# A nanobody against the negative modulator of initiation of replication

A histidine sits in a loop of the target, the negative modulator of initiation of replication from Proteus mirabilis. The starting nanobody holds it with CDR1 and framework side chains, while CDR2 lies along the preceding helix and CDR3 reaches a largely nonpolar surface nearby. All structures and outcomes here come from computation, and none has been measured at the bench.

Target sequence: MKKIEIDDELYRYIASETRHIGESASDILRRLLKLDAKQPVQPVVVTESVQAPVVKQDADLKPVAPAKNPVREMRELLLSDSYAEKTKSVDRFLQILSTLYSLDSATFTQSAETVHGRTRIYFAGDEKTLLDSGRHTKPRHIPGTPFWVITNSNTERKRTMVQSIMQDMQFPANEIDKVCGTI

Starting nanobody: QVQLVESGGALVQPGGSLRLSCAASGFTFSRYSMRWYRQAPGKEREWVAGISSSGRFTSYEDSVEGRFTISRDDARNTVYLQMNSLKPEDTAVYYCTKFYFDFSLAESYDYWGQGTQVTVSS

Predicted starting complex, target first:
């Protein structure tokens, strides 16, 4: 995934061209640039080598890589060096949210729309909305997503936010407990 | 041009039921999550329930979960709050509001209508 910087006017224009729930910036841009007339992504299968005997020509066809397993991907996150380097609860929280979004951006988005505190907003598409929703909310951008989240919450509230999203994304309860325990 | 008009509030006895409606206009309803808030006299406005823009997900404040149900009808640009097993502590003015989540350029201010009064007393 690549990032680009754009001015406020262009950002507002792109956002105003949203036509579908959960539509990404890439989807909007593909439509505006007339790139959606063909499949925007050809299935380029990332094939991992497996330790198996070499077989004849029919075995030369590489298997289609399986769809990402969300549970496996979250386990790999928890074991990663980049996650281990995070010494602050807030940084682990943000990395978890970034990873969840990458696994299923549409479901993440719909779930995050319902995550709310008793009196204040937790998620928004911009920093200003979160700054205005309460005092000292400390909004942070969630890397790799168009979304911002408050970070002035304690660790237990961060865990509750992650739990809500992972439940909506249909993770098993034991996996949710493992991920939340690392915050 | 944004309008949110709440209705359906009434005086009811404890244990009773009400259905609130919020008619929306002036925006593309299907792109927004919808939320209900309430405010009792002398208290902060508090969030009650929310429904995602697609309607796939709902969420509730702890004290109303299991008793209240939020729903939406995009063809009628209307969000509903079905309130069952009403208690005196549910007495408040109820407001609906919209929230634009994706690529938000929304103003920092929520739009608030007049609200609809719900009173639960014996």
């Amino acid at each position: 995934m690549k990032k680009i910087e754009i001015d406020d006017e262009l950002y507002r224009y792109i956002a105003s061209e949203t036509r579908h729930i959960g539509e990404s910036a890439s989807d909007i841009l593909r439509r505006l640039l007339k790139l959606d007339a063909k499949q925007p992504v050809q299935p380029v299968v990332v094939t991992e080598s497996v330790q198996a005997p070499v077989v004849k020509q029919d075995a030369d066809l590489k298997p289609v890589a399986p769809a990402k397993n969300p549970v496996r991907e979250m386990r790999e996150l928890l074991l990663s060096d980049s996650y281990a380097e995070k010494t602050k609860s807030v940084d682990r929280f943000l990395q978890i949210l970034s990873t969840l979004y990458s696994l299923d951006s549409a479901t993440f988005t719909q779930s995050a729309e319902t995550v709310h505190g008793r009196t204040r907003i937790y998620f928004a598409g911009d920093e200003k909305t979160l700054l205005d929703s309460g005092r000292h909310t400390k909004p942070r951008h969630i890397p790799g997503t168009p979304f911002w989240v408050i970070t002035n919450s304690n660790t237990e509230r961060k865990r509750t936010m992650v739990q809500s999203i992972m439940q909506d994304m249909q993770f098993p309860a034991n996996e949710i407990d493992k991920v939340c325990g690392t915050i | 041009q944004v309008q949110l008009v709440e209705s359906g509030g009434a005086l009811v006895q404890p244990g009773g039921s009400l259905r609130l409606s919020c008619a929306a206009s002036g925006f593309t309803f299907s792109r927004y999550s919808m939320r209900w808030y309430r405010q009792a006299p002398g208290k902060e406005r508090e969030w009650v329930a929310g429904i995602s823009s697609s309607g796939r997900f709902t969420s509730y404040e702890d004290s109303v979960e299991g008793r209240f149900t939020i729903s939406r009808d995009d063809a009628r640009n209307t969000v509903y709050l079905q309130m069952n097993s009403l208690k005196p502590e549910d007495t408040a003015v109820y407001y609906c509001t919209k929230f634009y989540f994706d690529f938000s350029l929304a103003e920092s201010y929520d739009y608030w209508g007049q609200g609809t009064q719900v009173t639960v007393s014996s």

Numbering is sequential along each chain and follows no antibody scheme. Every swap is in the nanobody and is made on the working design, meaning the best one so far.

## CDR1 and the middle of CDR3

The first design combines S30Y and R31N in CDR1, and it probably comes out behind in the prediction. Neither position has a lasting contact with the target before or after. The pose moves, and binder Phe57 and Phe99 lose touch with target Ser111 and Ala124, respectively, but the contacts do not show why. The starting sequence remains the working design.

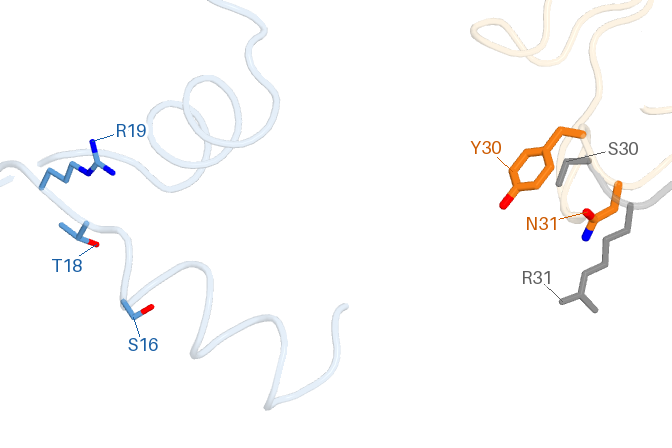
S30Y and R31N with target Ser16, Thr18 and Arg19, showing old side chains in gray, new ones in orange and target residues in blue. Dashes in these pictures mark polar contacts in a single prediction; a bond that most other predictions lack is treated as absent in the text.

With D102L and S104R in CDR3, predicted affinity increases. Neither old side chain engages the target consistently. In the shifted pose, binder Leu102 rests against target Phe147, and binder Arg104 grazes target Asp126 and Thr129. Leucine plausibly suits an aromatic neighbor better than a charged aspartate does, although the effects of the swaps cannot be separated. Both go into the working design, where binder Phe103 no longer holds its original patch around target Tyr11 and Ala15.

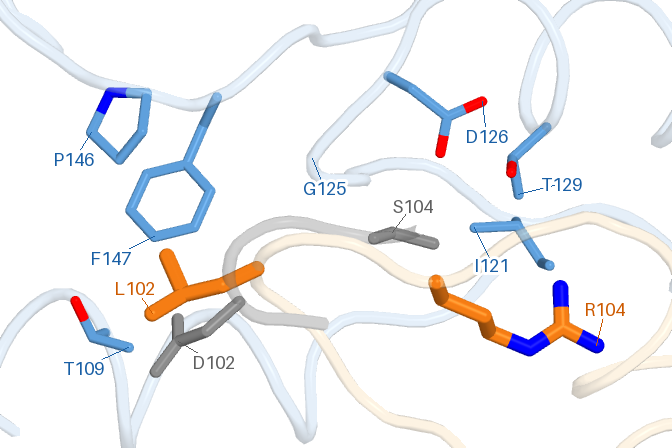
D102L and S104R with target Asp126, Thr129 and Phe147.

Pairing R31S in CDR1 with A106G in CDR3 gives a design expected to be a weaker binder. Both positions were free of stable contacts, and the new Ser31 hydrogen-bonds to target Tyr11. As the pose changes, however, binder Arg56 loses its hydrogen bond to target Thr107 and binder Phe101 leaves target Thr109. These losses may outweigh the new bond, and neither swap is kept.

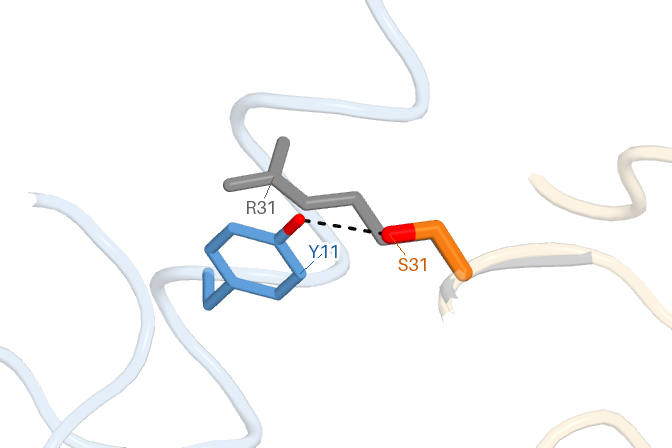
R31S with target Tyr11, the old binder overlaid on the new pose.

## CDR2 along the target helix

S59L in CDR2 comes together with Y100K in CDR3, and predicted affinity is far lower. Binder Ser59 had sat against target Thr114 and hydrogen-bonded to its backbone, whereas binder Tyr100 had no regular partner. Now the nanobody cannot be placed reliably. Leucine is bulkier than serine and lacks its hydroxyl, which could explain this, but the lysine may also contribute. Both are dropped.

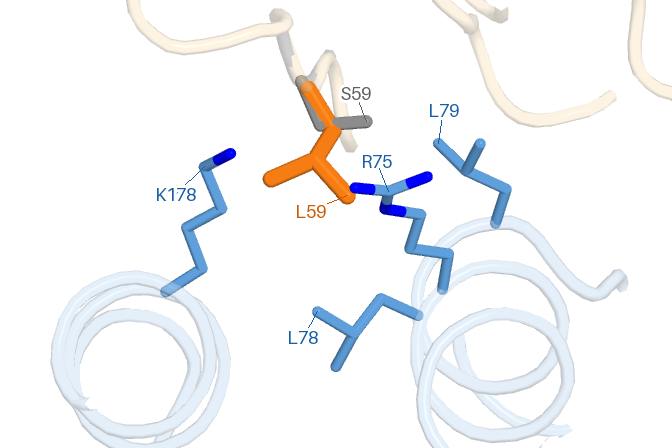
S59L with target Arg75, Leu78, Leu79 and Lys178, the old binder overlaid on the new pose.

F57L, alone in CDR2, comes out far behind in the prediction. The binder's Phe57 ring spans target Thr107, Gln110, Ser111 and Asp168, and with leucine no trustworthy binding arrangement emerges. Being hydrophobic is apparently not enough here: the surface seems to need a broad, flat ring. Phenylalanine stays.

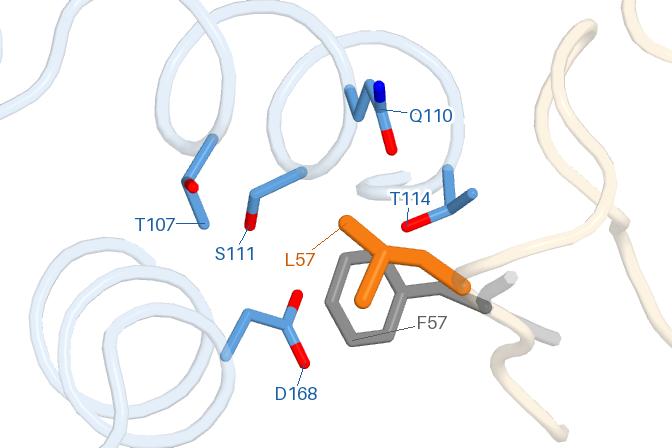
F57L with target Thr107, Gln110, Ser111 and Asp168.

## CDR3 and the target's N-terminal region

The CDR3 swaps F103L and A106G leave predicted affinity about the same. Where neither position had a persistent contact, binder Leu103 now meets target Ala15 and Ser16, and binder Gly106 brushes target Tyr11 and Lys128. Meanwhile, binder Leu102 leaves target Phe147, and the salt bridge from binder Glu46 to target Arg118 disappears. Gains and losses seem to cancel, and the working design is unchanged.

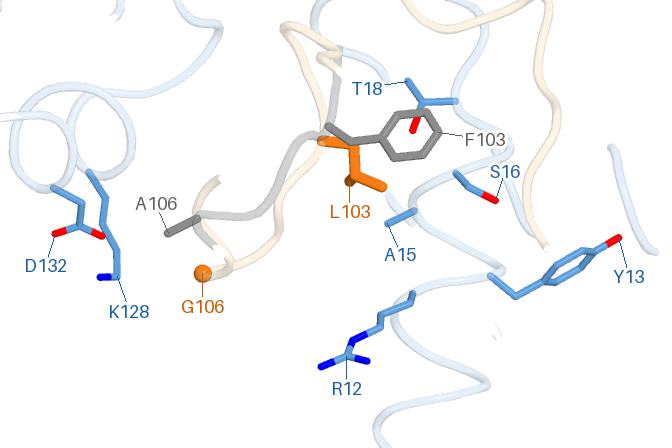
F103L and A106G with target Ala15, Ser16 and Lys128.

When F103L is paired with S54H in CDR2, predicted affinity decreases. Binder Leu103 again finds partners, here target Tyr11, Arg12 and Ala15. But binder His54 only skims target Gln110, to which serine had hydrogen-bonded, and binder Ser52 and Ser53 lose their bonds to it too. That disrupted network is the likelier cause, though S54H is not tested alone. Neither swap is carried forward.

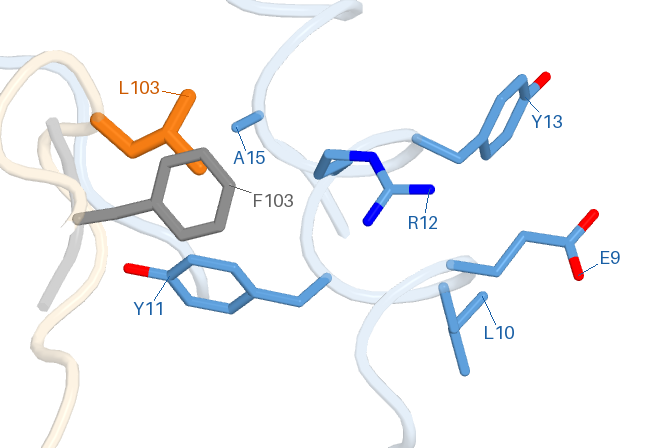
F103L with target Tyr11, Arg12 and Ala15.

## Around target His116 and Phe147

The single CDR1 swap R35N comes out ahead in the prediction. Binder Arg35 had lain against target His116, hydrogen-bonding to it and to the backbone of target Glu113. Asparagine hardly reaches the histidine, so the direct contacts do not explain the gain. Perhaps a long, charged side chain costs more to bury here than its bonds repay. Binder Trp47 also gains packing against target Arg118. Asn35 joins the working design.

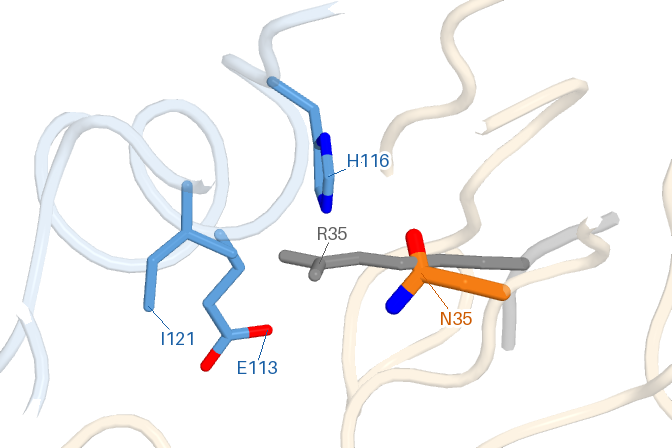
R35N with target Glu113, His116 and Ile121.

A design with Y32N in CDR1 and L102Y in CDR3 is expected to be a stronger binder. Binder position 32 has no settled contact either way. Binder Tyr102 keeps leucine's contact with target Phe147 and extends to target Thr109, while binder Phe103 picks up target Ala25. The larger aromatic side chain may cover this patch better, although an indirect effect of Y32N is possible. Both swaps are kept.

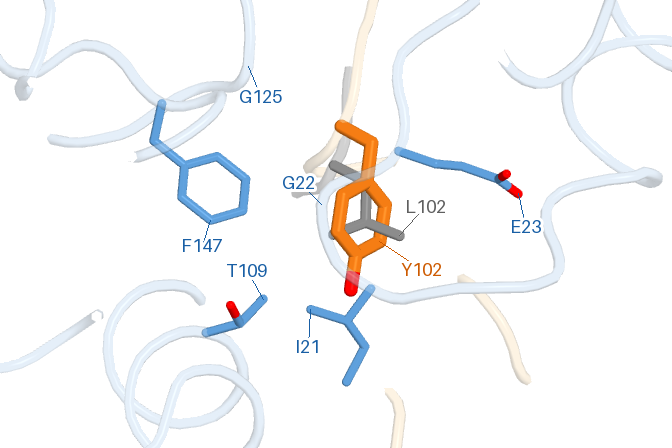
L102Y with target Thr109, Gly125 and Phe147.

## Aromatic contacts and their polar neighbors

Predicted affinity decreases sharply with F57N in CDR2 plus F99H in CDR3. Binder Phe57 had covered its patch on the helix, and binder Phe99 had nestled against target Ile121, Ala124 and Thr129. With more polar residues at both sites, the model finds no dependable pose. This fits the sensitivity of position 57 but says little about position 99 alone. The design is set aside.

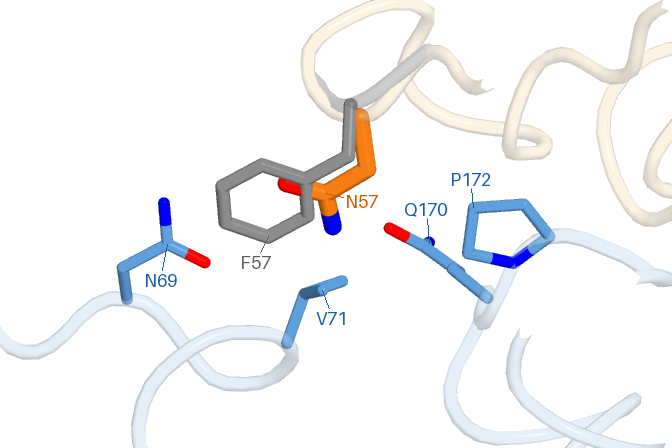
F57N with target Asn69, Val71, Gln170 and Pro172, the old binder overlaid on the new pose.

N35L in CDR1 and S54L in CDR2 together come out level in the prediction. Binder Leu35 makes fuller contact with target His116 than asparagine does. Binder Leu54 trades serine's side-chain hydrogen bond to target Gln110 for packing and keeps the backbone bond, which may be why it is tolerated where histidine seemed not to be. The pose also shifts, bringing CDR1 against target Ile21. Neither swap is adopted.

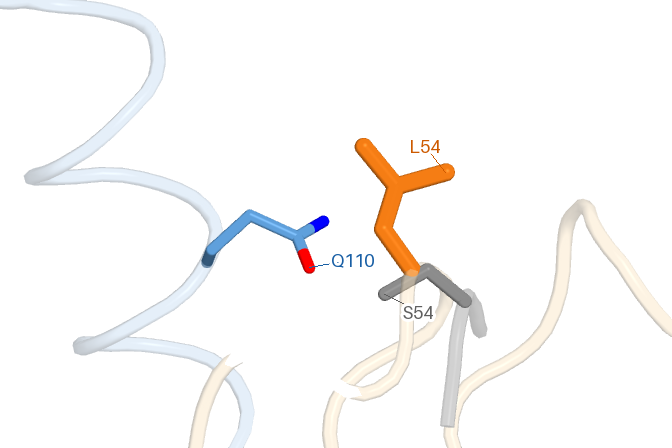
S54L with target Gln110.

With Y102F and Y109S in CDR3, predicted affinity is essentially unchanged. Binder Phe102 touches target Thr109 and Phe147 just as tyrosine does, suggesting that the hydroxyl matters little. Binder Ser109 lightly touches target Ile121, where the old tyrosine had no firm contact. In the shifted pose, the nanobody's N-terminus gains contacts while its Phe103 and Leu105 lose some. The working design keeps both tyrosines.

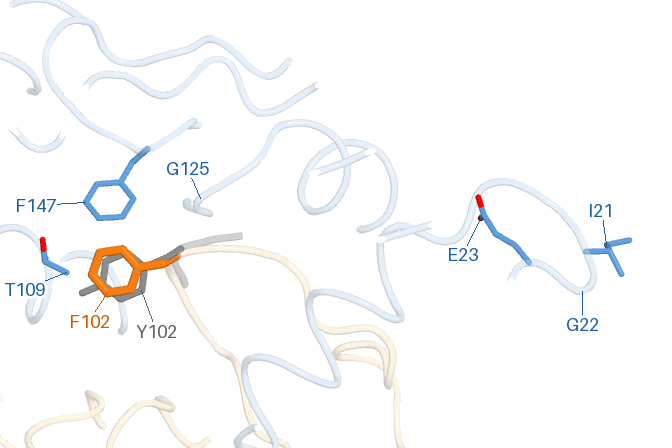
Y102F with target Thr109, Gly125 and Phe147.

F57L is tried again on the present working design, and the result is expected to be a far weaker binder. Without the ring across target Thr107, Gln110, Ser111 and Asp168, the placement is once more uncertain. The swaps adopted in the meantime evidently do not compensate, so binder Phe57 is retained.

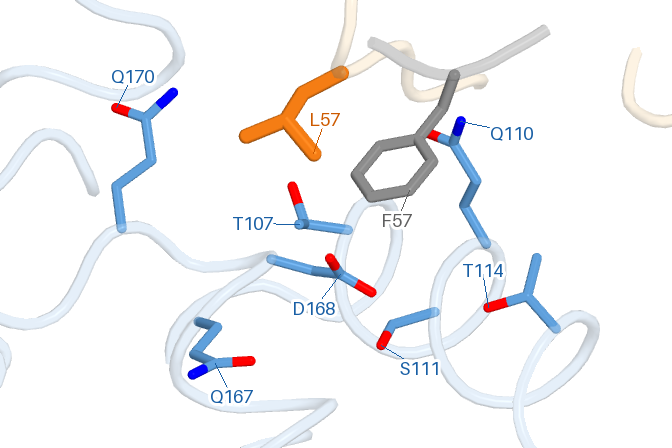
F57L with target Thr107, Gln110, Ser111 and Asp168.

## The binder's arginines in CDR2 and CDR3

R56H with R104N makes predicted affinity much lower. In the working design, binder Arg56 leans on target Thr107 and hydrogen-bonds to it. Binder Arg104 by now forms a salt bridge with target Asp132 and a backbone hydrogen bond to target Asp126, while lying against the like-charged target Lys128. After the swaps, no convincing complex is modelled. Either loss could be responsible, and both arginines stay.

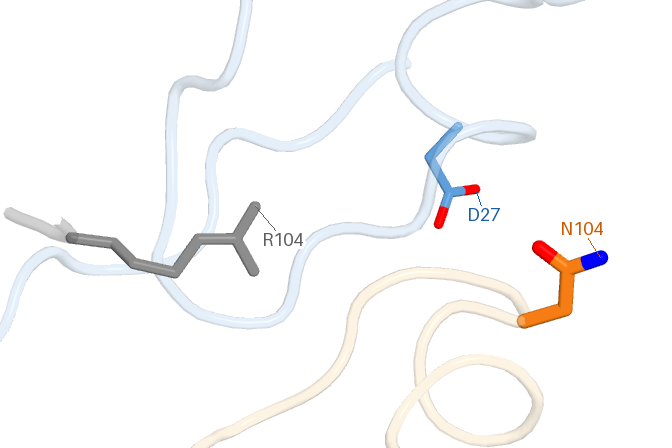
R104N with target Asp27, the old binder overlaid on the new pose.

## The whole interface

The best design overall is the one produced by Y32N and L102Y. Relative to the start it carries Y32N, R35N, D102Y and S104R. Its predicted affinity is far higher, and its interface is modelled with confidence.

Final nanobody: QVQLVESGGALVQPGGSLRLSCAASGFTFSRNSMNWYRQAPGKEREWVAGISSSGRFTSYEDSVEGRFTISRDDARNTVYLQMNSLKPEDTAVYYCTKFYFYFRLAESYDYWGQGTQVTVSS

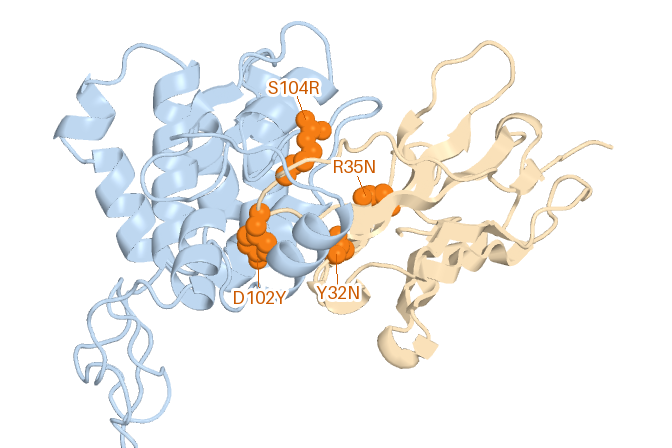
The final complex, with the target in pale blue, the binder in pale orange and side chains that differ from the start as orange spheres.

In CDR2, the predictions most clearly favor phenylalanine at binder position 57, lying across the target helix. Around it they favor serines at 52 to 54 bonding to target Gln110, though leucine appears tolerable at 54. Binder Arg56 and Ser59 look worth keeping, on evidence from paired swaps only.

At the target's His116 and Arg118 loop, binder Tyr37, Glu46 and Trp47 supply the main contacts, although none is varied. Binder position 35 seems to prefer a smaller, uncharged side chain to arginine.

In CDR3, the favored pattern keeps binder Phe99 and Phe101 on the nonpolar surface, puts an aromatic ring at 102 against target Thr109 and Phe147, and has arginine at 104 within reach of target Asp132.

The predictions argue against shrinking binder Phe57, disturbing the hydrogen-bond network around target Gln110, or trading these central contacts for new ones at the edge of the site.